Scientist: The target is the PH domain of sterol 3-beta-glucosyltransferase from Leptosphaeria maculans: DVSKTGYLSKRGRSKHNRYWFILRGDVLAYYTNPAELYFPRNRINLQYAISAEVLEPKRKGDEETSFVVTTDERTYQFKADSVASAREWVKSIQKVIF

The starting antibody Fv, numbered sequentially along each chain, is: VH: QVQLVQSGAEVKKPGASVKVSCKASGYNITYHMLSWVRQAPGQGLEWMGWIHPFLEETSYNQKLQGRVTMTTDTSTSTAYMELRSLRSDDTAVYYCARGGEKRSFSLAYWGQGTLVTVSS VL: DIVMTQSPDSLAVSLGERATINCKSSQSLQRGDRKIDFFTWYQQKPGQPPKLLIYWASTRASGVPDRFSGSGSGTDFTLTISSLQAEDVAVYYCQSFYDMRLTFGQGTKLEIK

Predicted starting complex, target first:
Amino acid sequence: DVSKTGYLSKRGRSKHNRYWFILRGDVLAYYTNPAELYFPRNRINLQYAISAEVLEPKRKGDEETSFVVTTDERTYQFKADSVASAREWVKSIQKVIF
Amino acid sequence: QVQLVQSGAEVKKPGASVKVSCKASGYNITYHMLSWVRQAPGQGLEWMGWIHPFLEETSYNQKLQGRVTMTTDTSTSTAYMELRSLRSDDTAVYYCARGGEKRSFSLAYWGQGTLVTVSS
Amino acid sequence: DIVMTQSPDSLAVSLGERATINCKSSQSLQRGDRKIDFFTWYQQKPGQPPKLLIYWASTRASGVPDRFSGSGSGTDFTLTISSLQAEDVAVYYCQSFYDMRLTFGQGTKLEIK
């Protein structure tokens, strides 16, 4: 069952890349194009996730649109298009984790 | 140097409400879950609920549902817990508490406590 | 709702001896294949707020002496004080995080024999 979809920018090695994300059960899958959902670019298994949290902006006045998901192996960083989107993504992922 | 400083002791009659404040310093309250915990004289700890200001989310102890409201004022870095329809068994020390830097849902930083006495 | 049950309710231990406090959760605090238990121990001395001792079942909080250790997983957890000191007289509480709620055990009073 799909619980949330939408665009997020995921931090890669050197930059953020924008993908279409689908949260289904405890899997967060992402795609380069929402019109081509046959094979995801990759998946994040939230079964092993420890936390999801909004990142405090480093500079005063910056928008609070970044959040992280931490697993036992690594931390994934995301940037949403708005504060409201970041809030709803973190809440949705937390419901899966906890 | 996270600090949580609470408002002073209060004496209330049954049926009244109490609103306890918790002023935070050393961190930005917007980005952290804050819990309220109470302890009746000679008794154990009872979790009342938590609030996360950024997420605009609360979770309350079922036993207190409907009587408790937790809010924050981020401009003054202050959290509030309001308990309504007070009864004598609400007499307790009320604490605010914040988690540590690890997201373990453990309460690392505690306010000094606020005694609320409810008596006829 | 989850129930956290501590045993014993109180105990007395001689200085320098080992103290052991148990806590049982009515639901497993370890989910799926995860190795993380959202389980915590606190120490509370008279007139003071509780002090965090152990989180994630076995990780000591900063500044907590090595004589305090936590063990166990799932539903059964243990706090051990390997060599009791006078300043360890306190009430000890366990706490779970489950289904977005925190629950404390009833407390265990530790005294010097």
């Amino acid at each position: 069952d799909v619980s949330k979809t939408g665009y997020l920018s995921k931090r890669g090695r050197s930059k953020h890349n924008r993908y279409w994300f689908i949260l289904r059960g405890d899997v967060l899958a992402y795609y380069t194009n929402p019109a081509e959902l046959y094979f995801p670019r990759n998946r994040i298994n939230l079964q092993y996730a420890i936390s999801a949290e909004v990142l405090e902006p480093k500079r005063k006045g910056d928008e609070e649109t970044s959040f992280v998901v931490t697993t036992d192996e690594r931390t994934y960083q995301f940037k949403a298009d708005s504060v409201a989107s970041a809030r709803e993504w973190v809440k949705s992922i937390q419901k899966v984790i906890f | 140097q996270v600090q949580l400083v609470q408002s002073g002791a209060e004496v209330k009659k049954p049926g009244a409400s109490v609103k306890v404040s918790c002023k935070a310093s050393g961190y930005n309250i917007t980005y952290h879950m804050l819990s309220w915990v109470r302890q009746a004289p000679g008794q154990g700890l009872e979790w009342m609920g938590w609030i996360h200001p950024f997420l605009e989310e609360t979770s309350y102890n079922q036993k207190l549902q409907g009587r408790v409201t937790m809010t924050t004022d981020t401009s003054t870095s202050t959290a509030y817990m309001e308990l309504r329809s007070l009864r004598s068994d609400d007499t307790a020390v009320y604490y605010c508490a914040r988690g540590g830097e690890k997201r373990s849902f453990s309460l690392a930083y505690w306010g000094q406590g606020t005694l609320v006495t409810v008596s006829s | 709702d989850i129930v956290m049950t501590q045993s014993p309710d109180s105990l007395a231990v001689s200085l320098g001896e080992r103290a052991t406090i148990n806590c049982k959760s009515s639901q497993s605090l370890q989910r799926g294949d995860r190795k993380i238990d959202f389980f915590t121990w606190y120490q509370q001395k008279p007139g003071q707020p509780p002090k965090l001792l152990i989180y994630w079942a076995s990780t000591r909080a900063s500044g907590v002496p090595d004589r305090f250790s936590g063990s166990g997983s799932g539903t059964d957890f243990t706090l051990t004080i390997s060599s009791l000191q006078a300043e360890d007289v306190a009430v000890y509480y366990c706490q779970s995080f489950y289904d977005m709620r925190l629950t404390f055990g009833q407390g265990t009073k530790l005294e010097i024999k």

Colleague: Every structure and effect here is computed, not measured.

Scientist: What would you anticipate from F to V at VH position 54, with R to Y at VL position 34?

Colleague: A predicted decline. VH F54 lies against target V54, E64, V83 and R87, while VL R34 only grazes the target. The variant cannot be placed reliably, so neither replacement can be singled out.

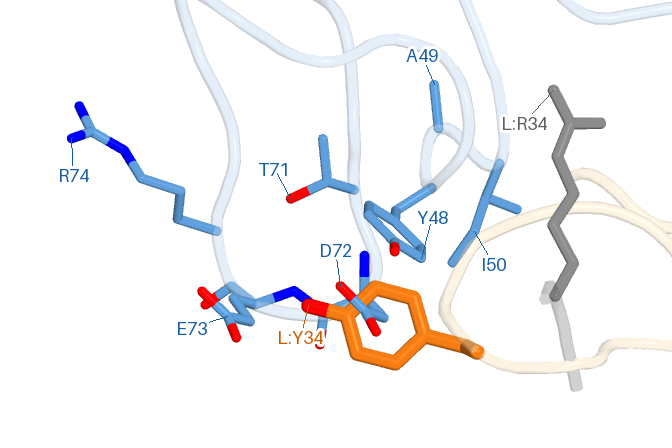
VL R to Y at position 34, overlaid on the earlier pose near target Y48 and D72, with the old side chain gray, the new orange and the target blue. Each close-up shows one of several predicted models, with close polar atoms joined by dashes; a bond that most other predictions lack is treated as absent in the text.

Scientist: Is Y to L at VH position 31 a gain?

Colleague: No, a predicted loss, with an uncertain pose. The tyrosine covers target V54, E56, P57 and E64 and hydrogen-bonds to E64. Leucine has neither ring nor hydroxyl, which probably explains it.

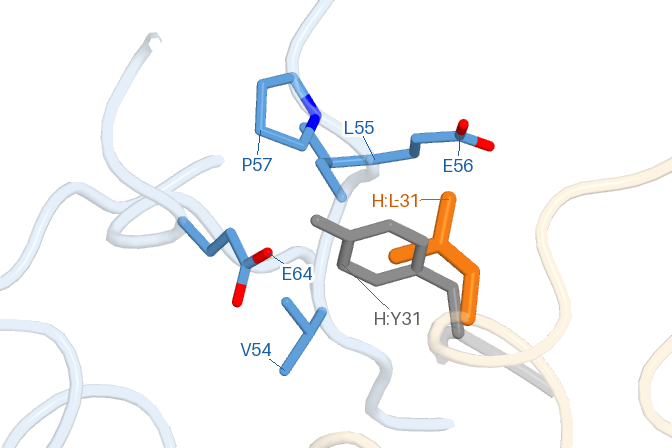
VH Y to L at position 31, overlaid on the earlier pose beside target P57 and E64.

Scientist: Would S to I at VH position 104, with M to L at VL position 100, be preferred over the template, our best design so far?

Colleague: Yes, it is predicted to bind far better and becomes the template. Serine had no stable contact, whereas isoleucine meets target E53 and F98, plausibly burying more surface. VL L100 touches F98 more lightly than methionine did. The pose also shifts, bringing VH N28 to target E56 and VH K102 to target T70, so the credit cannot be divided.

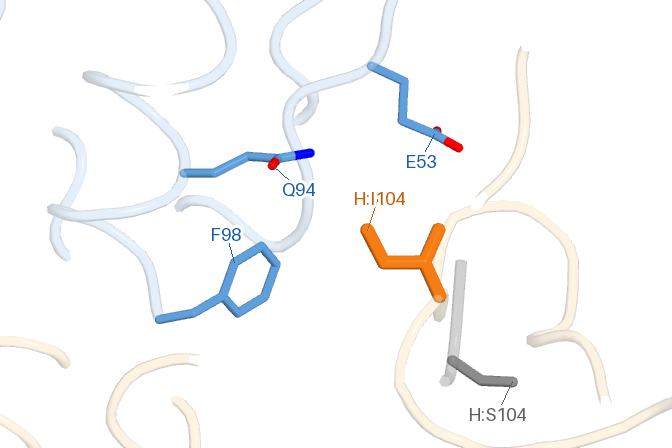
VH S to I at position 104, with target E53, Q94 and F98.

Scientist: What happens with F to Y at position 54 and E to R at position 56, both in VH?

Colleague: A large predicted decline, and no dependable pose. VH E56 forms a salt bridge with target R87, so arginine could bring repulsion, although the added hydroxyl may also matter.

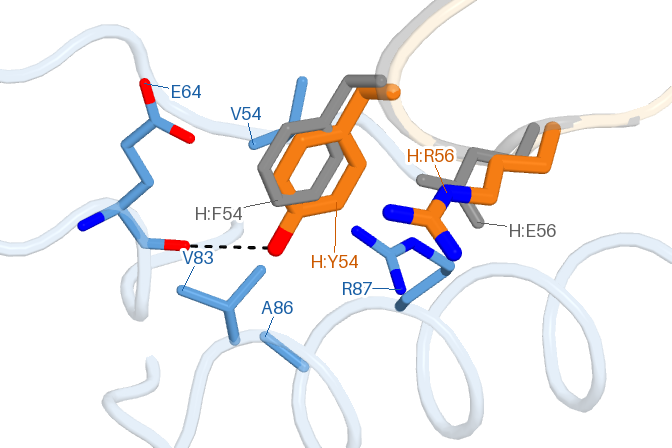
VH F to Y at position 54 and E to R at position 56, near target V83 and R87.

Scientist: Does I to W at VL position 36 gain binding?

Colleague: Yes, in the prediction, and it is carried forward. Tryptophan keeps isoleucine's contacts with target Y48 and I50, reaches D72 and hydrogen-bonds to the Y48 backbone. A broad ring with a donor seems to suit this spot, though VH I104 and F105 each give up a contact.

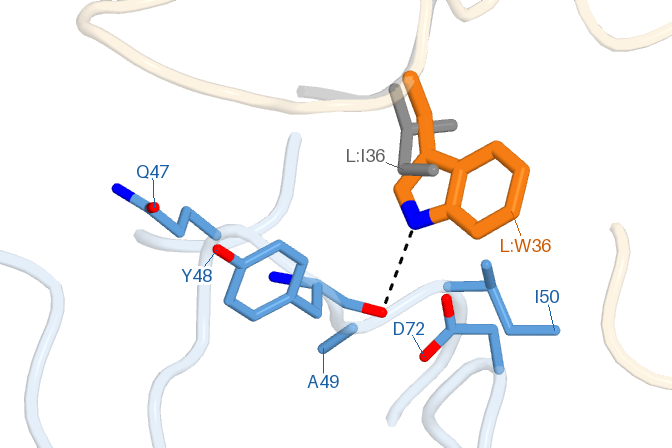
VL I to W at position 36, with target Y48, I50 and D72.

Scientist: Would you prefer I to R at VH position 104, with K to Y at VL position 35?

Colleague: No, the template is predicted to bind better. Arginine trades contact with target F98 for a salt bridge to E53, while tyrosine forfeits lysine's bridge to target D72. The new charge pair apparently fails to cover the losses.

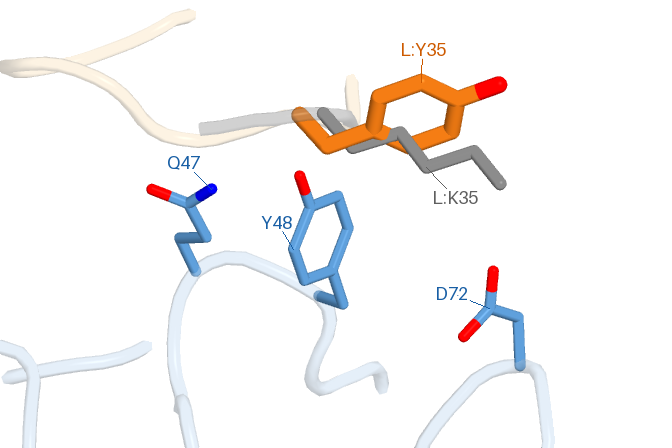
VL K to Y at position 35, with target Q47, Y48 and D72.

Scientist: What do you expect from L to F at VH position 55, with F to H at VL position 97?

Colleague: A large predicted decline. Phenylalanine retains leucine's contacts with target R87, V90 and K91 and adds V54, but the backbone hydrogen bond to K91 goes, and neighboring VH E56 and E57 lose packing. Histidine still meets target F98. Bulk may disturb the VH loop, but this step cannot isolate that.

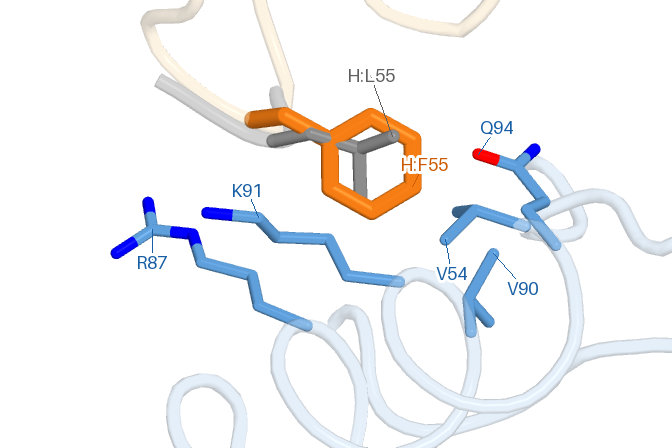
VH L to F at position 55, with target R87, V90 and K91.

Scientist: Are F to I at position 54 and F to Y at position 105, both in VH, a gain?

Colleague: No, a large predicted loss. Y105 rests more fully on target F98, but isoleucine no longer packs against target E64, V83 or R87, and VL contacts loosen too. It may be too small to replace the ring.

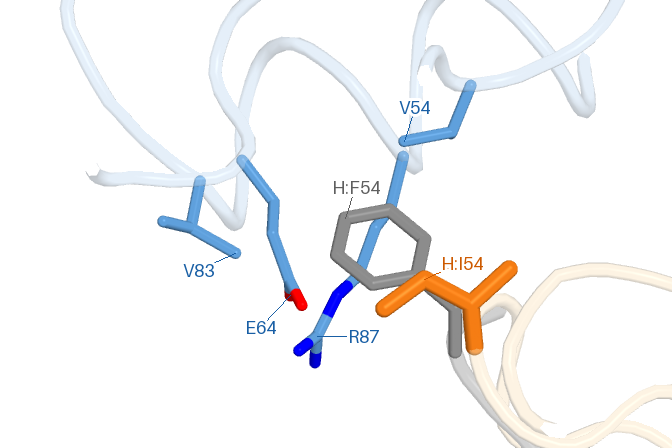
VH F to I at position 54, with target V54, E64, V83 and R87.

Scientist: Would Y to F at position 31 and I to L at position 104, both in VH, beat the template?

Colleague: No, the prediction favors the template. Phenylalanine preserves the packing but cannot hydrogen-bond to target E64, and leucine touches target E53 instead of F98. Either could contribute.

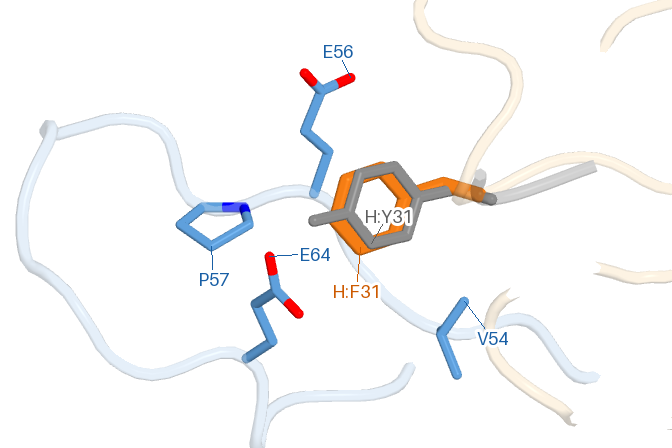
VH Y to F at position 31, with target V54, P57 and E64.

Scientist: What follows from Y to Q at VH position 31, with F to W at VL position 97?

Colleague: A large predicted decline, with the pose unresolved. Glutamine lacks the ring that covered target P57, and tryptophan adds bulk beside target F98, but these explanations are tentative.

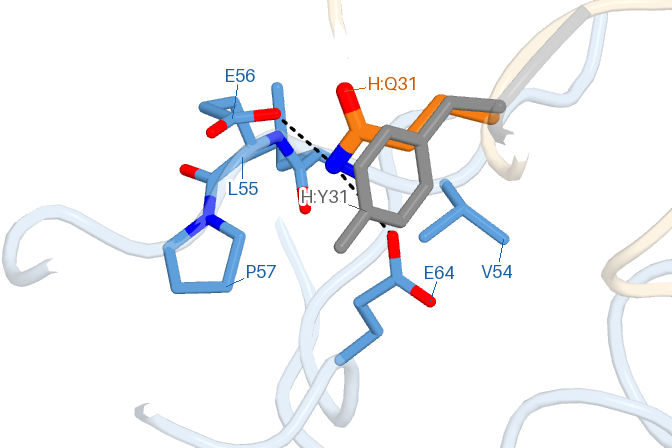
VH Y to Q at position 31, with target V54, P57 and E64.

Scientist: Is there a gain from E to D at VH position 56, with L to S at VL position 100?

Colleague: No, predicted binding falls sharply. Aspartate keeps the charge but loses the bridge to target R87, probably for lack of reach. Serine gives up leucine's contacts with target K95 and F98, and other VL contacts disappear.

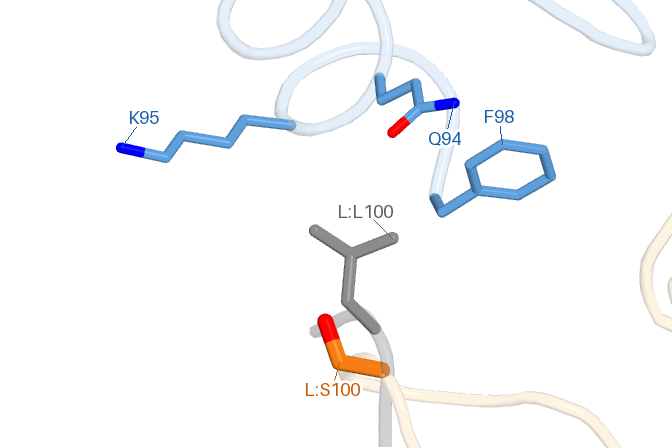
VL L to S at position 100, with target Q94, K95 and F98.

Scientist: Would L to T at position 55 and E to D at position 56, both in VH, be preferred?

Colleague: No, the template is predicted to bind far better. No reliable pose emerges, but shortening both side chains plausibly weakens their hold on the target helix carrying R87, V90 and K91.

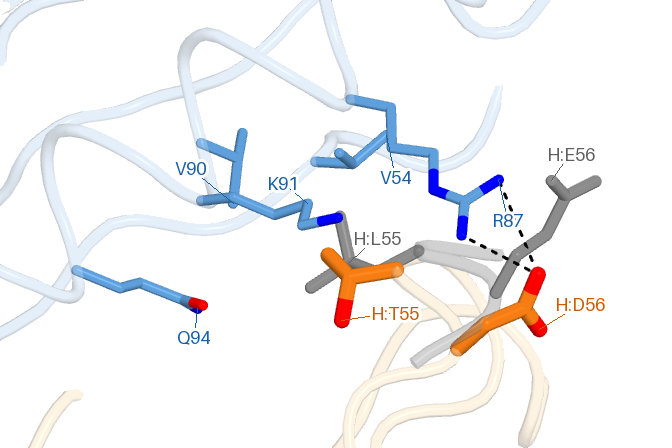
VH L to T at position 55 and E to D at position 56, near target R87 and K91.

Scientist: What would L to Y at VH position 55 do alone?

Colleague: Predicted binding declines. Tyrosine keeps leucine's contacts and adds packing and a hydrogen bond at target V54, on its backbone. The contacts do not explain this result.

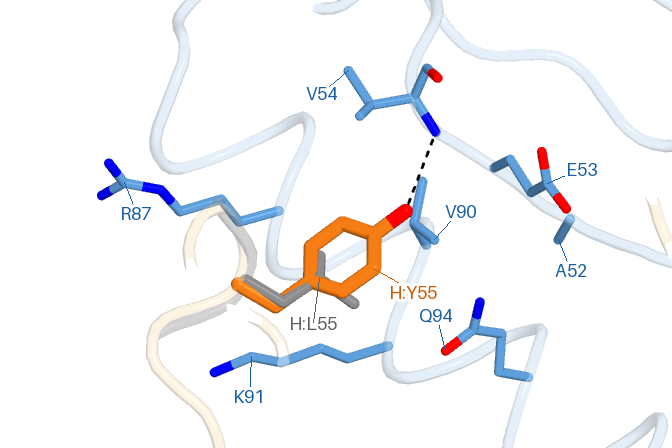
VH L to Y at position 55, with target V54, R87, V90 and K91.

Scientist: Does L to Y at VL position 100 count as a gain?

Colleague: No, a predicted loss. Tyrosine hydrogen-bonds to the backbone of target Q94 and K95 but abandons the packing on K95 and F98. VL D99 also loses its backbone bond to F98, suggesting that the larger residue unsettles its neighbors.

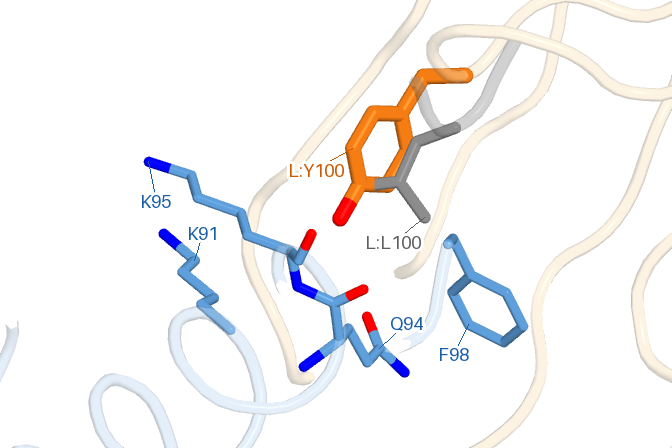
VL L to Y at position 100, with target Q94, K95 and F98.

Scientist: Would you choose L to V at VH position 55 over the template?

Colleague: No, the template is far ahead in predicted binding. Valine touches only target K91, losing R87, V90 and the backbone hydrogen bond, and some VL contacts go as well. It looks too short for this site.

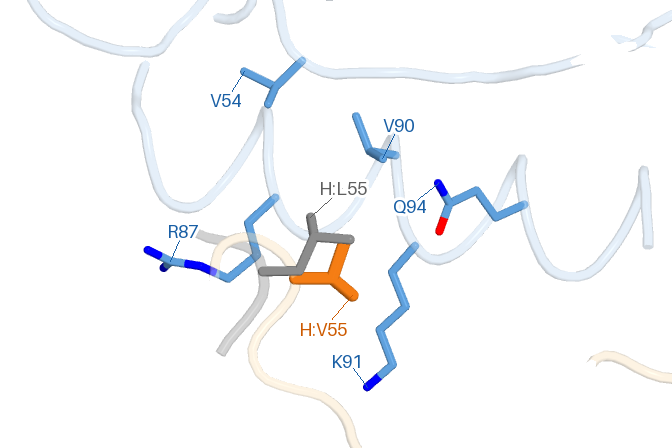
VH L to V at position 55, with target R87, V90 and K91.

Scientist: And what would you anticipate from L to R at VH position 55?

Colleague: A large predicted decline, without a trustworthy pose. A positive charge between target R87 and K91 is probably unwelcome.

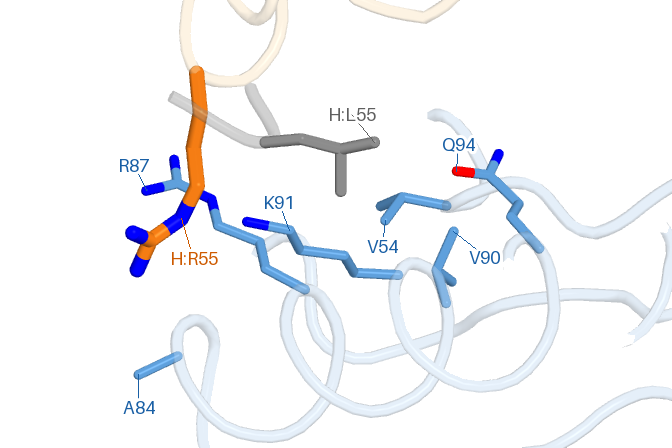
VH L to R at position 55, with target R87, V90 and K91.

Scientist: Do M to H at VH position 33 and F to V at VL position 97 gain binding?

Colleague: Yes, as modelled, and both enter the template. Histidine brushes target Q94, where methionine had no lasting contact, and valine still meets target F98. VH I104 regains target E53, VH F105 regains F98, and VL L100 reaches Q94. The smaller valine may let its neighbors settle, but neither replacement is tested alone.

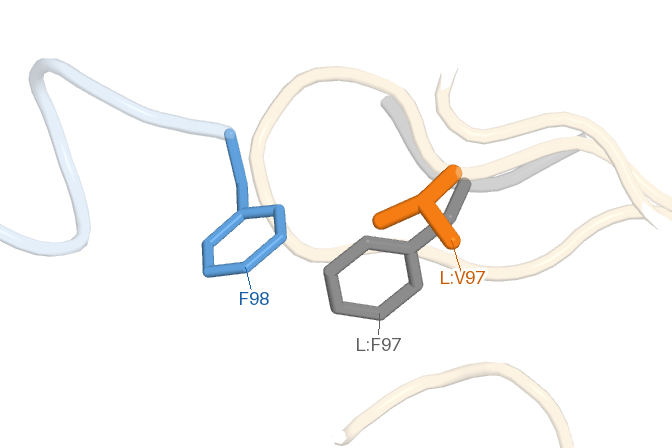
VL F to V at position 97, with target F98.

Scientist: Would I to L at VH position 104, with F to Y at VL position 38, be preferred?

Colleague: No, predicted binding is about the same, so the template stays. Leucine keeps target E53 and F98 and adds S51, while tyrosine keeps F98 but loses I50 and I97. The effects may offset each other.

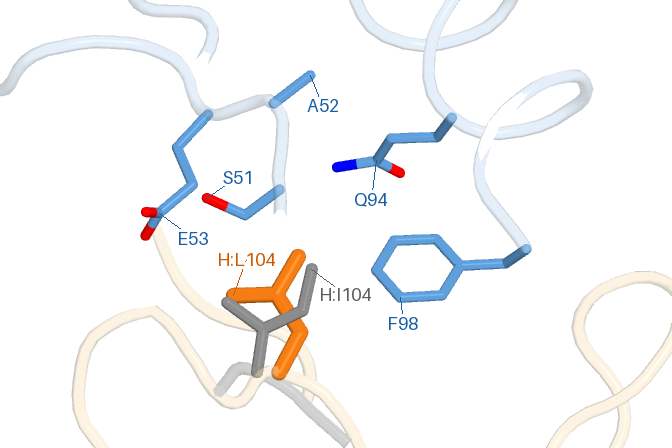
VH I to L at position 104, with target S51, E53 and F98.

Scientist: Which design is best overall?

Colleague: The one carrying VH H33 and I104 with VL W36, V97 and L100. It has a confidently modelled interface and is predicted to bind far better than the start: VH: QVQLVQSGAEVKKPGASVKVSCKASGYNITYHHLSWVRQAPGQGLEWMGWIHPFLEETSYNQKLQGRVTMTTDTSTSTAYMELRSLRSDDTAVYYCARGGEKRIFSLAYWGQGTLVTVSS VL: DIVMTQSPDSLAVSLGERATINCKSSQSLQRGDRKWDFFTWYQQKPGQPPKLLIYWASTRASGVPDRFSGSGSGTDFTLTISSLQAEDVAVYYCQSVYDLRLTFGQGTKLEIK

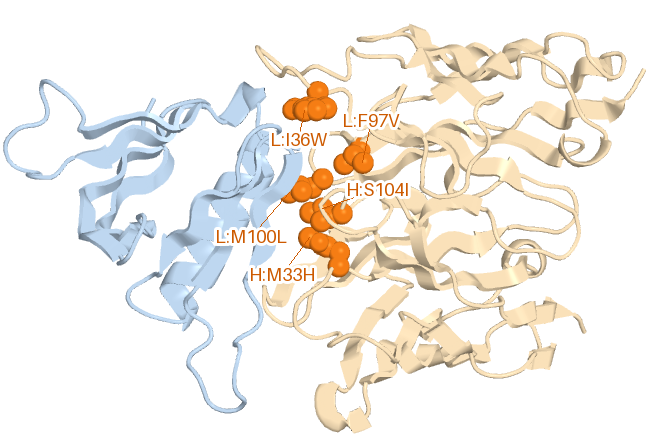
The final complex, with the target pale blue, the binder pale orange and side chains that differ from the start as orange spheres.

Scientist: What does this target want from a binder?

Colleague: In VH, the predictions favor Y31 for its ring and hydrogen bond to target E64, F54 against target V54 and V83, leucine at 55 along the target helix, and glutamate at 56 reaching target R87. Around target F98, they favor nonpolar side chains: VH I104 and F105, and VL F38, V97 and L100. Near target Y48 and I50, they favor VL W36, with its broad ring and donor.

They disfavor shorter, aromatic or positive residues at VH 55, and tyrosine at VL 100, whose new hydrogen bonds come at the cost of packing. Shrinking VH 31, 54 or 56 also looks unfavorable, although much of that evidence comes from paired replacements.